# Refining a nanobody against the ArsR/SmtB surface: one patch, two chemistries

The target was a transcription factor of the ArsR/SmtB family from an unclassified *Roseibium*; many members of this family are bacterial repressors that respond to metals. The binder was a nanobody, a single antibody domain that makes most of its contacts through three loops, CDR1, CDR2 and CDR3.

Target sequence: MDRAFHALGDGTRREIISMLARSGAQSANQLRAPFNVAQPTISKHLKVLETAGLVRREVAGRVHLFHLETAPLQQAEDWIASHRSFWEGTLRRLDQFVGATDPEDGTS

Starting nanobody sequence: QVQLVETGGGLVQPGGSLRLSCTASGFNSNYKVMTWYRQAPGKQRELVAVILLDNDDTNYTDSVRGRFTISRDNTKNMVYLQMNSLKPEDTAVYYCNVPATDSWGQGTQVTVSS

The predicted pose of the binder on its target:
């Protein structure tokens, strides 16, 4: 059940996801522009993302708009969230250890 | 945040024309496309027309190509849809969208009575 994790294992695909999150739906040419790579290279990445369900294609004539889909991220998000909660707990314990922001002074 | 207001809909006879307008209120836009969608009763929204904001290229779904024209005024964040040679199958609520968010306006009703 880790098609989403596999798709996210590539830096280009993660940046494509970030672009769609920031700017909304875009064409393949718009997504290609910052990478300075050939169109077939972007198309292969978009196909992997589409197969994983992270991207949905919408067609108007010859223009294909790619939308970010967050539904298949649910399992990955749950896994990441549990590990982030562990790290946040660790950082809080470290902060208490280092910070000494809890002065006890008698009755205060 | 982005607000979308569509105007210009109405009732027309087949073969008639309408011009839809969309105001996109927002700040500091990184928008890449602006679009028109339509939704007929009982159907999902469908993409009708797109304008790419980096070069103003336009494109259309086949059912409206040659009849509809999307355009914009980049100084006013406005998008237009000129609809000519309207047919009963064009009857729908029309929405503009800036797909940087999931925000939708109320849409504007277009009714083509045969």

Residues are numbered sequentially along each chain, not by an antibody scheme.

The site posed a mixed chemical problem. One side was polar, with the target's Ser23, Gln26 and Gln30 around a helix end and loop. The other was a strand region where nonpolar Val63 and Leu65 lay near charged Arg56 and Glu58. In the starting model, the binder's Lys32 and Asp54 faced the polar side, while its Val50 covered Val63 and Leu65. The backbones of Pro99 and Tyr60 hydrogen-bonded to the backbones of the target's Ala25 and Gly61.

Both the structures and the verdicts on binding came from computation, not from experiment. Each variant was compared with the parent sequence, meaning the best design up to that point.

## p.Leu52Met with p.Leu53Arg

This variant changed two neighboring CDR2 residues, and it was predicted to bind far more weakly than the parent sequence, which stayed in place. In the parent, Leu52 only grazed the target's Ser27 and Gln30, and Leu53 made slight contact with Gln30. The variant gave no reliable placement on the target, so its new contacts could not be read. Such thin contacts do not explain so large a drop.

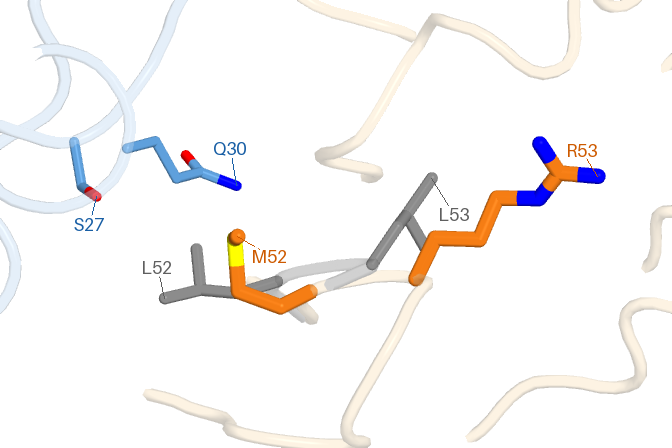
Close-up of p.Leu52Met and p.Leu53Arg, laid onto the earlier design's pose, with old side chains gray, new ones orange, and the target's Ser27 and Gln30 blue. Dashes in these pictures mark polar contacts in a single prediction; a bond that most other predictions lack is treated as absent in the text.

## p.Leu52Asn

Changing Leu52 in CDR2 to Asn left the predicted binding about the same, and the parent sequence was kept. Asn52 gained a hydrogen bond to the target's Gln30, a sensible match of polar groups. Elsewhere, the binder's Tyr60 lost its backbone pairing with the target's Gly61, and the binder's Arg65 came close to the target's Arg62, which carries the same charge. Those costs may have offset the gain.

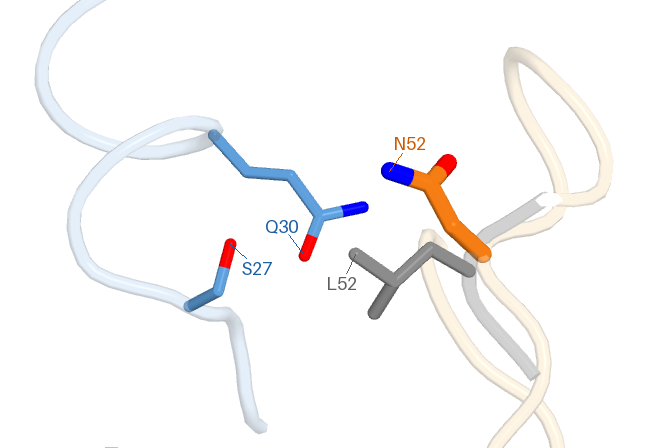
Close-up of p.Leu52Asn with the target's Ser27 and Gln30.

## p.Val50Ser with p.Asp54Thr

With both CDR2 changes in place, the modelled interaction became much weaker, and the parent sequence stood. Val50 had covered the target's Val63 and Leu65, and Asp54 had rested against Gln30. The variant had no dependable pose. Ser is smaller and more polar than Val, so lost nonpolar cover may have contributed, but the pair does not show which change did the damage.

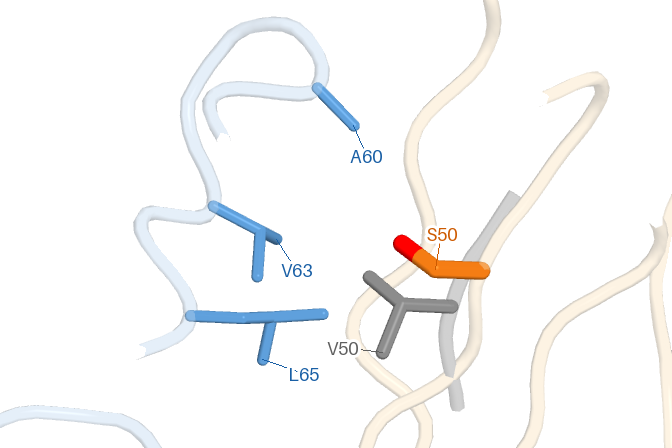
Close-up of p.Val50Ser with the target's Ala60, Val63 and Leu65.

## p.Leu52Met with p.Thr101Asp

This pair, one change in CDR2 and one in CDR3, ranked better than the parent sequence and replaced it. Met52 now lay against the target's Val63, a plausible nonpolar match. Residue 101 had no steady target contact either as Thr or as Asp. Nearby in CDR3, the binder's Pro99 gained contact with the target's His67. Since the changes came together, neither can claim the improvement.

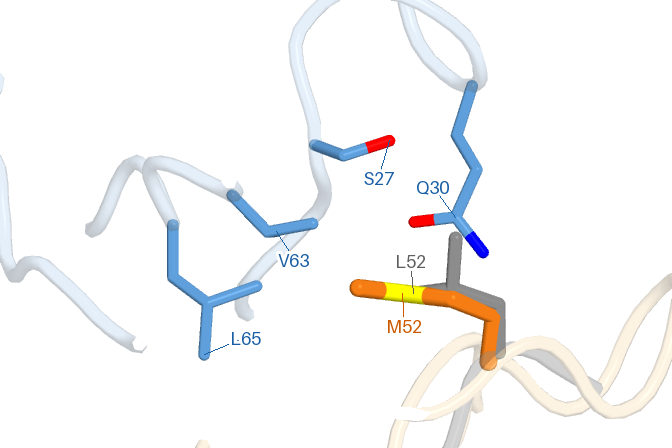
Close-up of p.Leu52Met with the target's Ser27, Gln30, Val63 and Leu65.

## p.Val33Thr with p.Val50Phe

Combining a CDR1 change with a CDR2 change was predicted to diminish binding sharply, so the parent sequence carried on. Both valines had sat against the target's Leu65. The variant's placement was too uncertain to show what replaced those contacts. Thr brings polarity to a nonpolar spot and Phe brings bulk, so either may have suited it poorly.

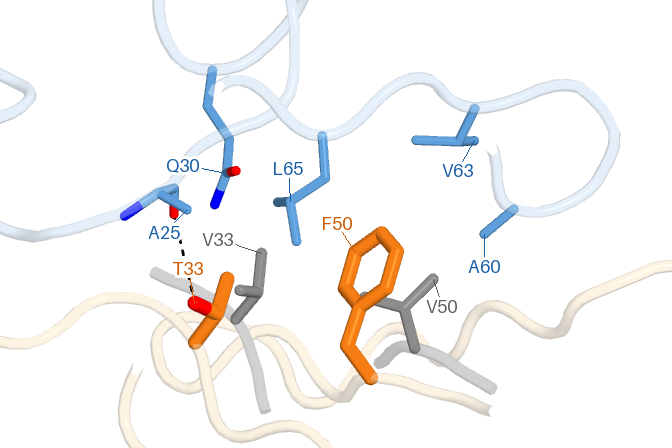
Close-up of p.Val33Thr and p.Val50Phe with the target's Ala25, Gln30, Ala60, Val63 and Leu65.

## p.Leu53Ile with p.Pro99Gln

The variant carrying these CDR2 and CDR3 changes ranked far worse, and the parent sequence was retained. Leu53 had made only slight contact with the target's Gln30. Pro99 did more: its backbone hydrogen-bonded to the backbone of Ala25, and its side chain touched Ala25 and His67. No trustworthy pose emerged for the variant. The longer Gln99 may have crowded this spot, though the pair leaves the cause open.

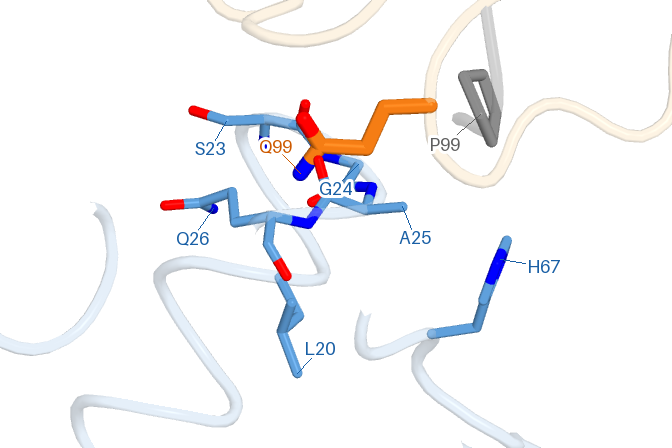
Close-up of p.Pro99Gln, laid onto the earlier design's pose, with the target's Leu20, Ser23, Gly24, Ala25, Gln26 and His67.

## p.Lys32Tyr with p.Asp54Ile

Here the changes fell in CDR1 and CDR2, and the predicted loss of binding was large; the parent sequence did not change. Lys32 had lain against the target's Ser23 and Gln26, with its backbone hydrogen-bonded to Gln30. Asp54 had also hydrogen-bonded to Gln30. The variant could not be placed with confidence. The side chain of Ile54 cannot form a hydrogen bond, which may be part of the cost.

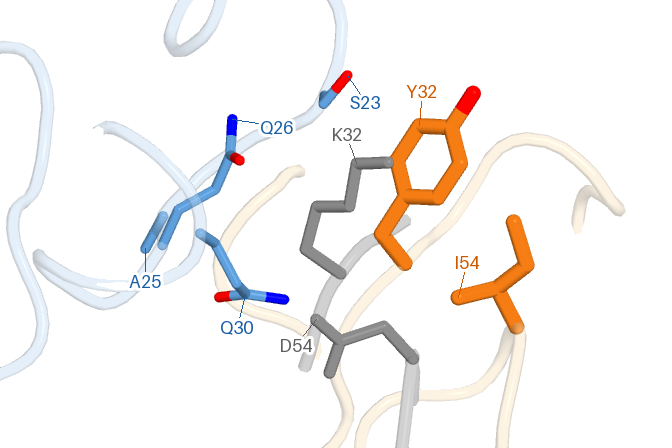
Close-up of p.Lys32Tyr and p.Asp54Ile with the target's Ser23, Ala25, Gln26 and Gln30.

## p.Tyr31Phe with p.Pro99Phe

Together, this CDR1 change and this CDR3 change were predicted to weaken binding greatly, leaving the parent sequence as it was. Tyr31 had just brushed the target's Ser23, while Pro99 had held Ala25 through its backbone and touched His67. The variant's pose was unreliable. Phe99 is much larger than Pro, so crowding is a reasonable suspicion, but it cannot be separated from the change at Tyr31.

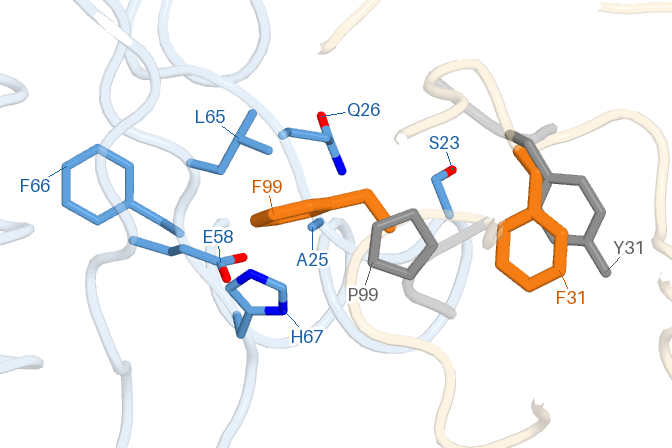
Close-up of p.Tyr31Phe and p.Pro99Phe, laid onto the earlier design's pose, with the target's Ser23, Ala25, Gln26, Glu58, Leu65, Phe66 and His67.

## p.Lys32Leu with p.Leu53Phe

This CDR1 and CDR2 pair was expected to bind far more weakly, and the parent sequence remained the reference. Lys32 had met the target's Ser23 and Gln26, while Leu53 had contributed little more than a light touch on Gln30. No firm new contacts could be assigned. Leu32 lacks the positive charge of Lys and is nonpolar beside polar residues, a possible mismatch.

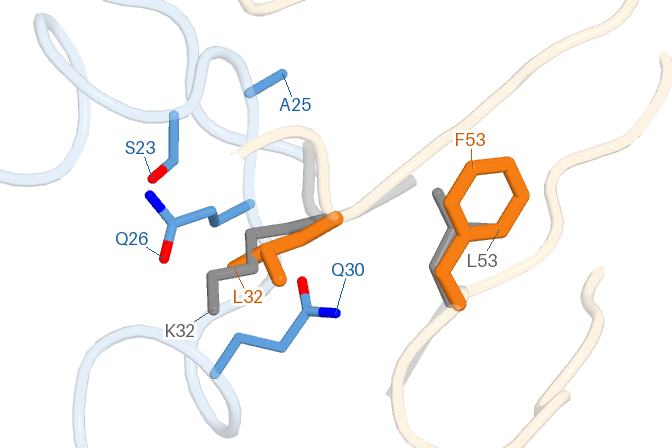
Close-up of p.Lys32Leu and p.Leu53Phe, laid onto the earlier design's pose, with the target's Ser23, Ala25, Gln26 and Gln30.

## p.Lys32Thr with p.Asp54Leu

The modelled interaction became far weaker when these CDR1 and CDR2 changes were combined, and the parent sequence was kept. Both original residues had engaged the target's Gln30, Lys32 through its backbone and Asp54 by a hydrogen bond. The variant had no convincing pose. Thr32 is shorter than Lys and uncharged, and the side chain of Leu54 cannot hydrogen-bond, so each may have cost something.

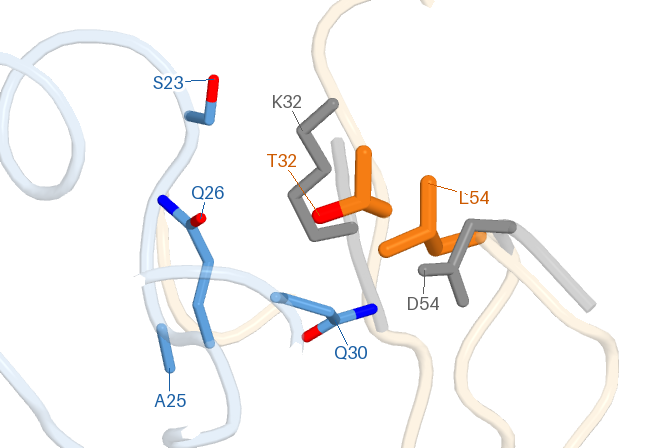
Close-up of p.Lys32Thr and p.Asp54Leu, laid onto the earlier design's pose, with the target's Ser23, Ala25, Gln26 and Gln30.

## p.Asp54Tyr

Changed on its own, Asp54 in CDR2 gave a variant that ranked far worse as Tyr, so the parent sequence held. Asp54 had hydrogen-bonded to the target's Gln30 and rested against it. The Tyr variant yielded no secure placement. With no second change to share the blame, the predicted loss belongs to this substitution. Tyr can still hydrogen-bond, so its bulk or its lack of negative charge may be the problem.

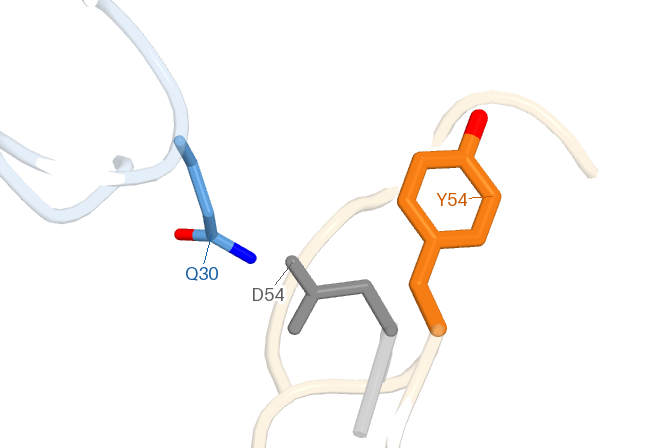
Close-up of p.Asp54Tyr with the target's Gln30.

## p.Asn59Gly

This single change at the end of CDR2 was predicted to boost binding, and it became part of the new parent sequence. Asn59 had lain against the target's Val63; Gly59 only skimmed Ala60 and Val63. In exchange, the backbone of the binder's Tyr60 paired with that of Ala60, and the binder's Ala100 met Ser23. Pro99 lost its backbone bond to Ala25 and its contact with His67. The smaller residue may have let the neighboring backbone sit better.

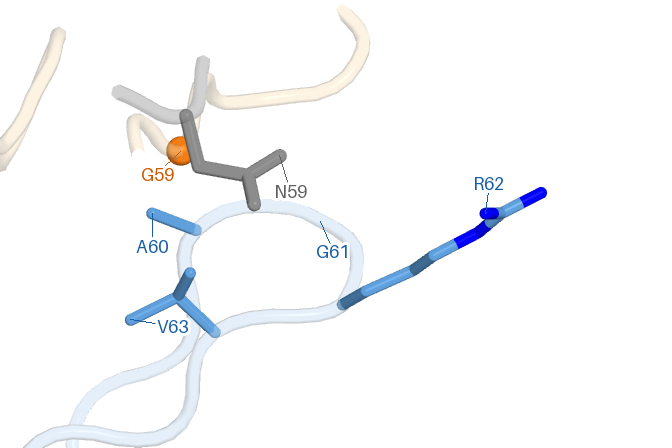
Close-up of p.Asn59Gly with the target's Ala60, Gly61, Arg62 and Val63.

## p.Val33Gly with p.Asp54Glu

Joining a CDR1 change to a CDR2 change was predicted to cut binding heavily, and the parent sequence was unchanged. Val33 had made light contact with the target's Ala25, Gln30 and Leu65, while Asp54 had kept its hydrogen bond to Gln30. The variant's pose was not dependable. Glu keeps the negative charge but is longer, so charge alone may not be enough at position 54; the loss of Val33's side chain clouds that reading.

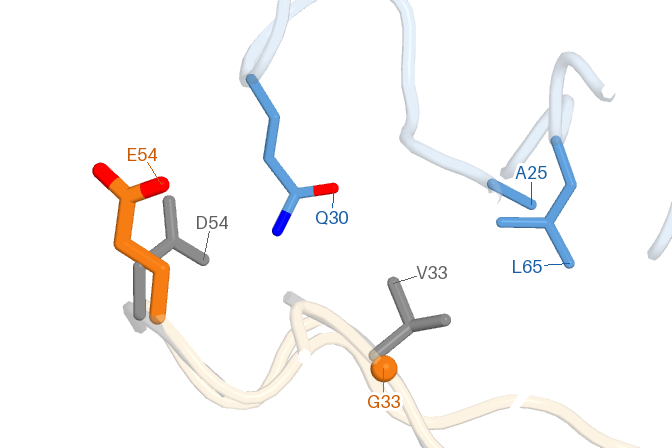
Close-up of p.Val33Gly and p.Asp54Glu with the target's Ala25, Gln30 and Leu65.

## p.Met52Leu with p.Pro99Gly

This pair, which restored Leu in CDR2 and placed Gly in CDR3, was predicted to bind more tightly and became the new parent sequence. Leu52 rested against the target's Ser27, and the backbone of Gly99 paired with that of Ala25. The binder's Asp101 now formed a salt bridge with Arg56 and a hydrogen bond to His67, while Ala100 lost its contact with Ser23. The flexibility of Gly may have helped CDR3 settle, but the two changes were not separated.

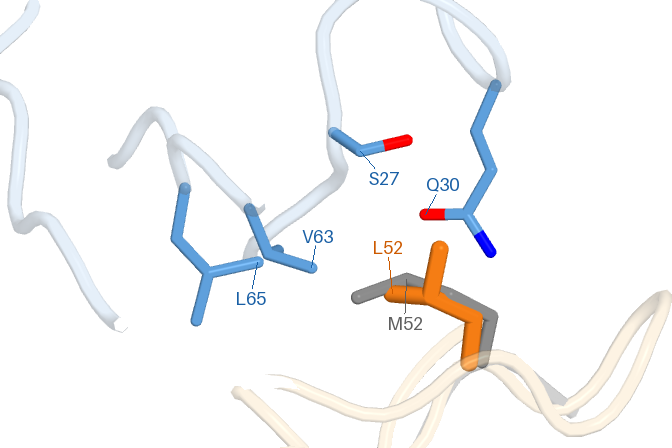
Close-up of p.Met52Leu with the target's Ser27, Gln30, Val63 and Leu65.

## p.Gly59Tyr with p.Gly99Trp

Placing large aromatic residues in CDR2 and CDR3 gave a far worse ranking, and the parent sequence was kept. The rings did find partners: Tyr59 met the target's Ala60 and Val63, and Trp99 met Ala25 and His67. Yet Gly99's backbone bond to Ala25 and Tyr60's to Ala60 both disappeared, as did Val50's contact with Val63. The added bulk may have displaced better interactions.

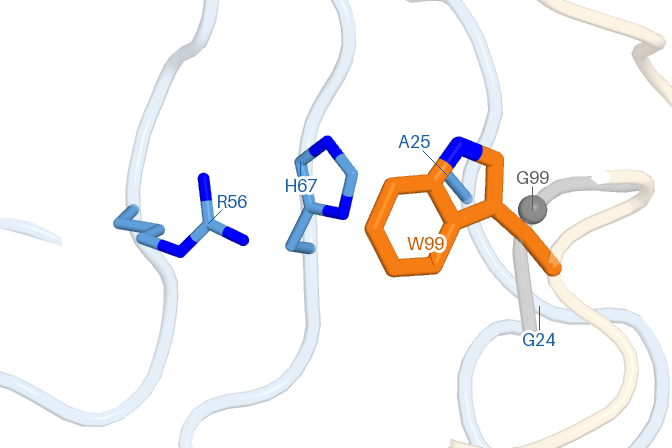
Close-up of p.Gly99Trp with the target's Gly24, Ala25, Arg56 and His67.

## p.Asp101Thr

Returning CDR3 residue 101 to Thr made little difference to predicted binding, and the parent sequence stayed. Asp101's salt bridge with the target's Arg56 and hydrogen bond to His67 gave way to simple contact between Thr101 and His67, while the binder's Val33 gained contact with Ala25. These new contacts may have made up for the lost charge pairing.

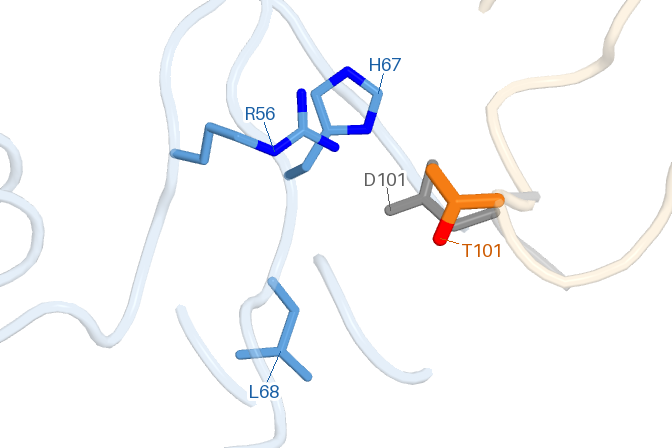
Close-up of p.Asp101Thr with the target's Arg56, His67 and Leu68.

## p.Asn30Tyr

At Asn30 in CDR1, a change to Tyr had almost no predicted effect, so the parent sequence was not replaced. The hydrogen bond to the target's Ser23 came from the binder's backbone and was present in both models. That probably explains why the side chain mattered so little.

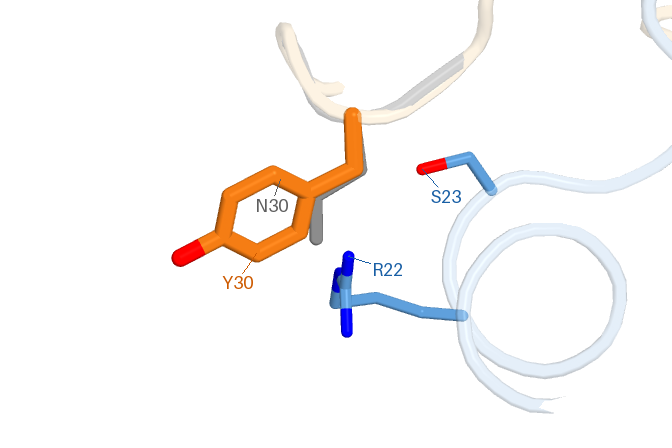
Close-up of p.Asn30Tyr with the target's Arg22 and Ser23.

## The best design

The best design was the variant that joined p.Met52Leu to p.Pro99Gly. Compared with the start, it carried p.Asn59Gly, p.Pro99Gly and p.Thr101Asp, with position 52 back to Leu. It was predicted to bind far more tightly than the starting nanobody.

Final nanobody sequence: QVQLVETGGGLVQPGGSLRLSCTASGFNSNYKVMTWYRQAPGKQRELVAVILLDNDDTGYTDSVRGRFTISRDNTKNMVYLQMNSLKPEDTAVYYCNVGADDSWGQGTQVTVSS

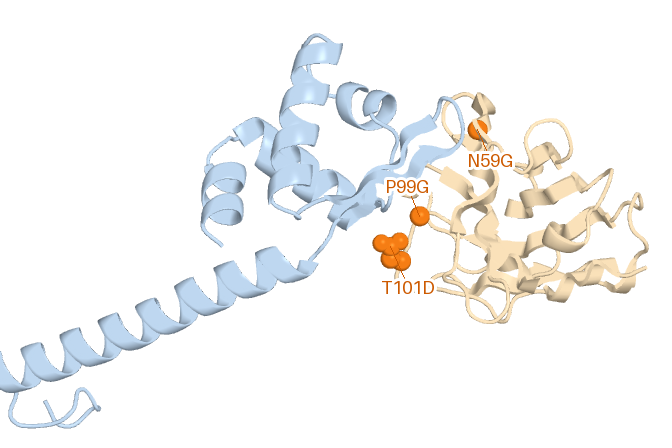
The whole final complex, with the target pale blue, the binder pale orange, and the side chains that differ from the start shown as orange spheres.

## What this target wants from a binder

The predictions favored keeping Asp54 opposite the target's Gln30. Tyr failed there alone, and Thr, Ile, Leu and Glu failed in pairs, which suggests a need for a short, acidic side chain. Lys32, beside Ser23 and Gln26, also looked worth keeping, although each of its replacements was paired with another change.

Near Val63 and Leu65, a compact nonpolar residue such as Val50 appeared suitable; Ser and Phe both accompanied large losses. Val33 and Leu53 also looked risky to alter, but no variant tested either alone, and Leu53's slight contacts did not explain why.

Gly was favored over Asn at position 59, where a single change showed the benefit. At 99, Gly appeared in an improved pair, whereas Gln, Phe and Trp appeared in much weaker ones. Bulk at either position is best avoided, especially if it disturbs backbone pairing with Ala25 or Ala60.

Other positions were more forgiving. Asn30 tolerated Tyr, position 101 accepted Asp or Thr, and Leu52 could become Asn without a clear change. The broader lesson is that new contacts alone did not ensure stronger predicted binding: what they displaced mattered too.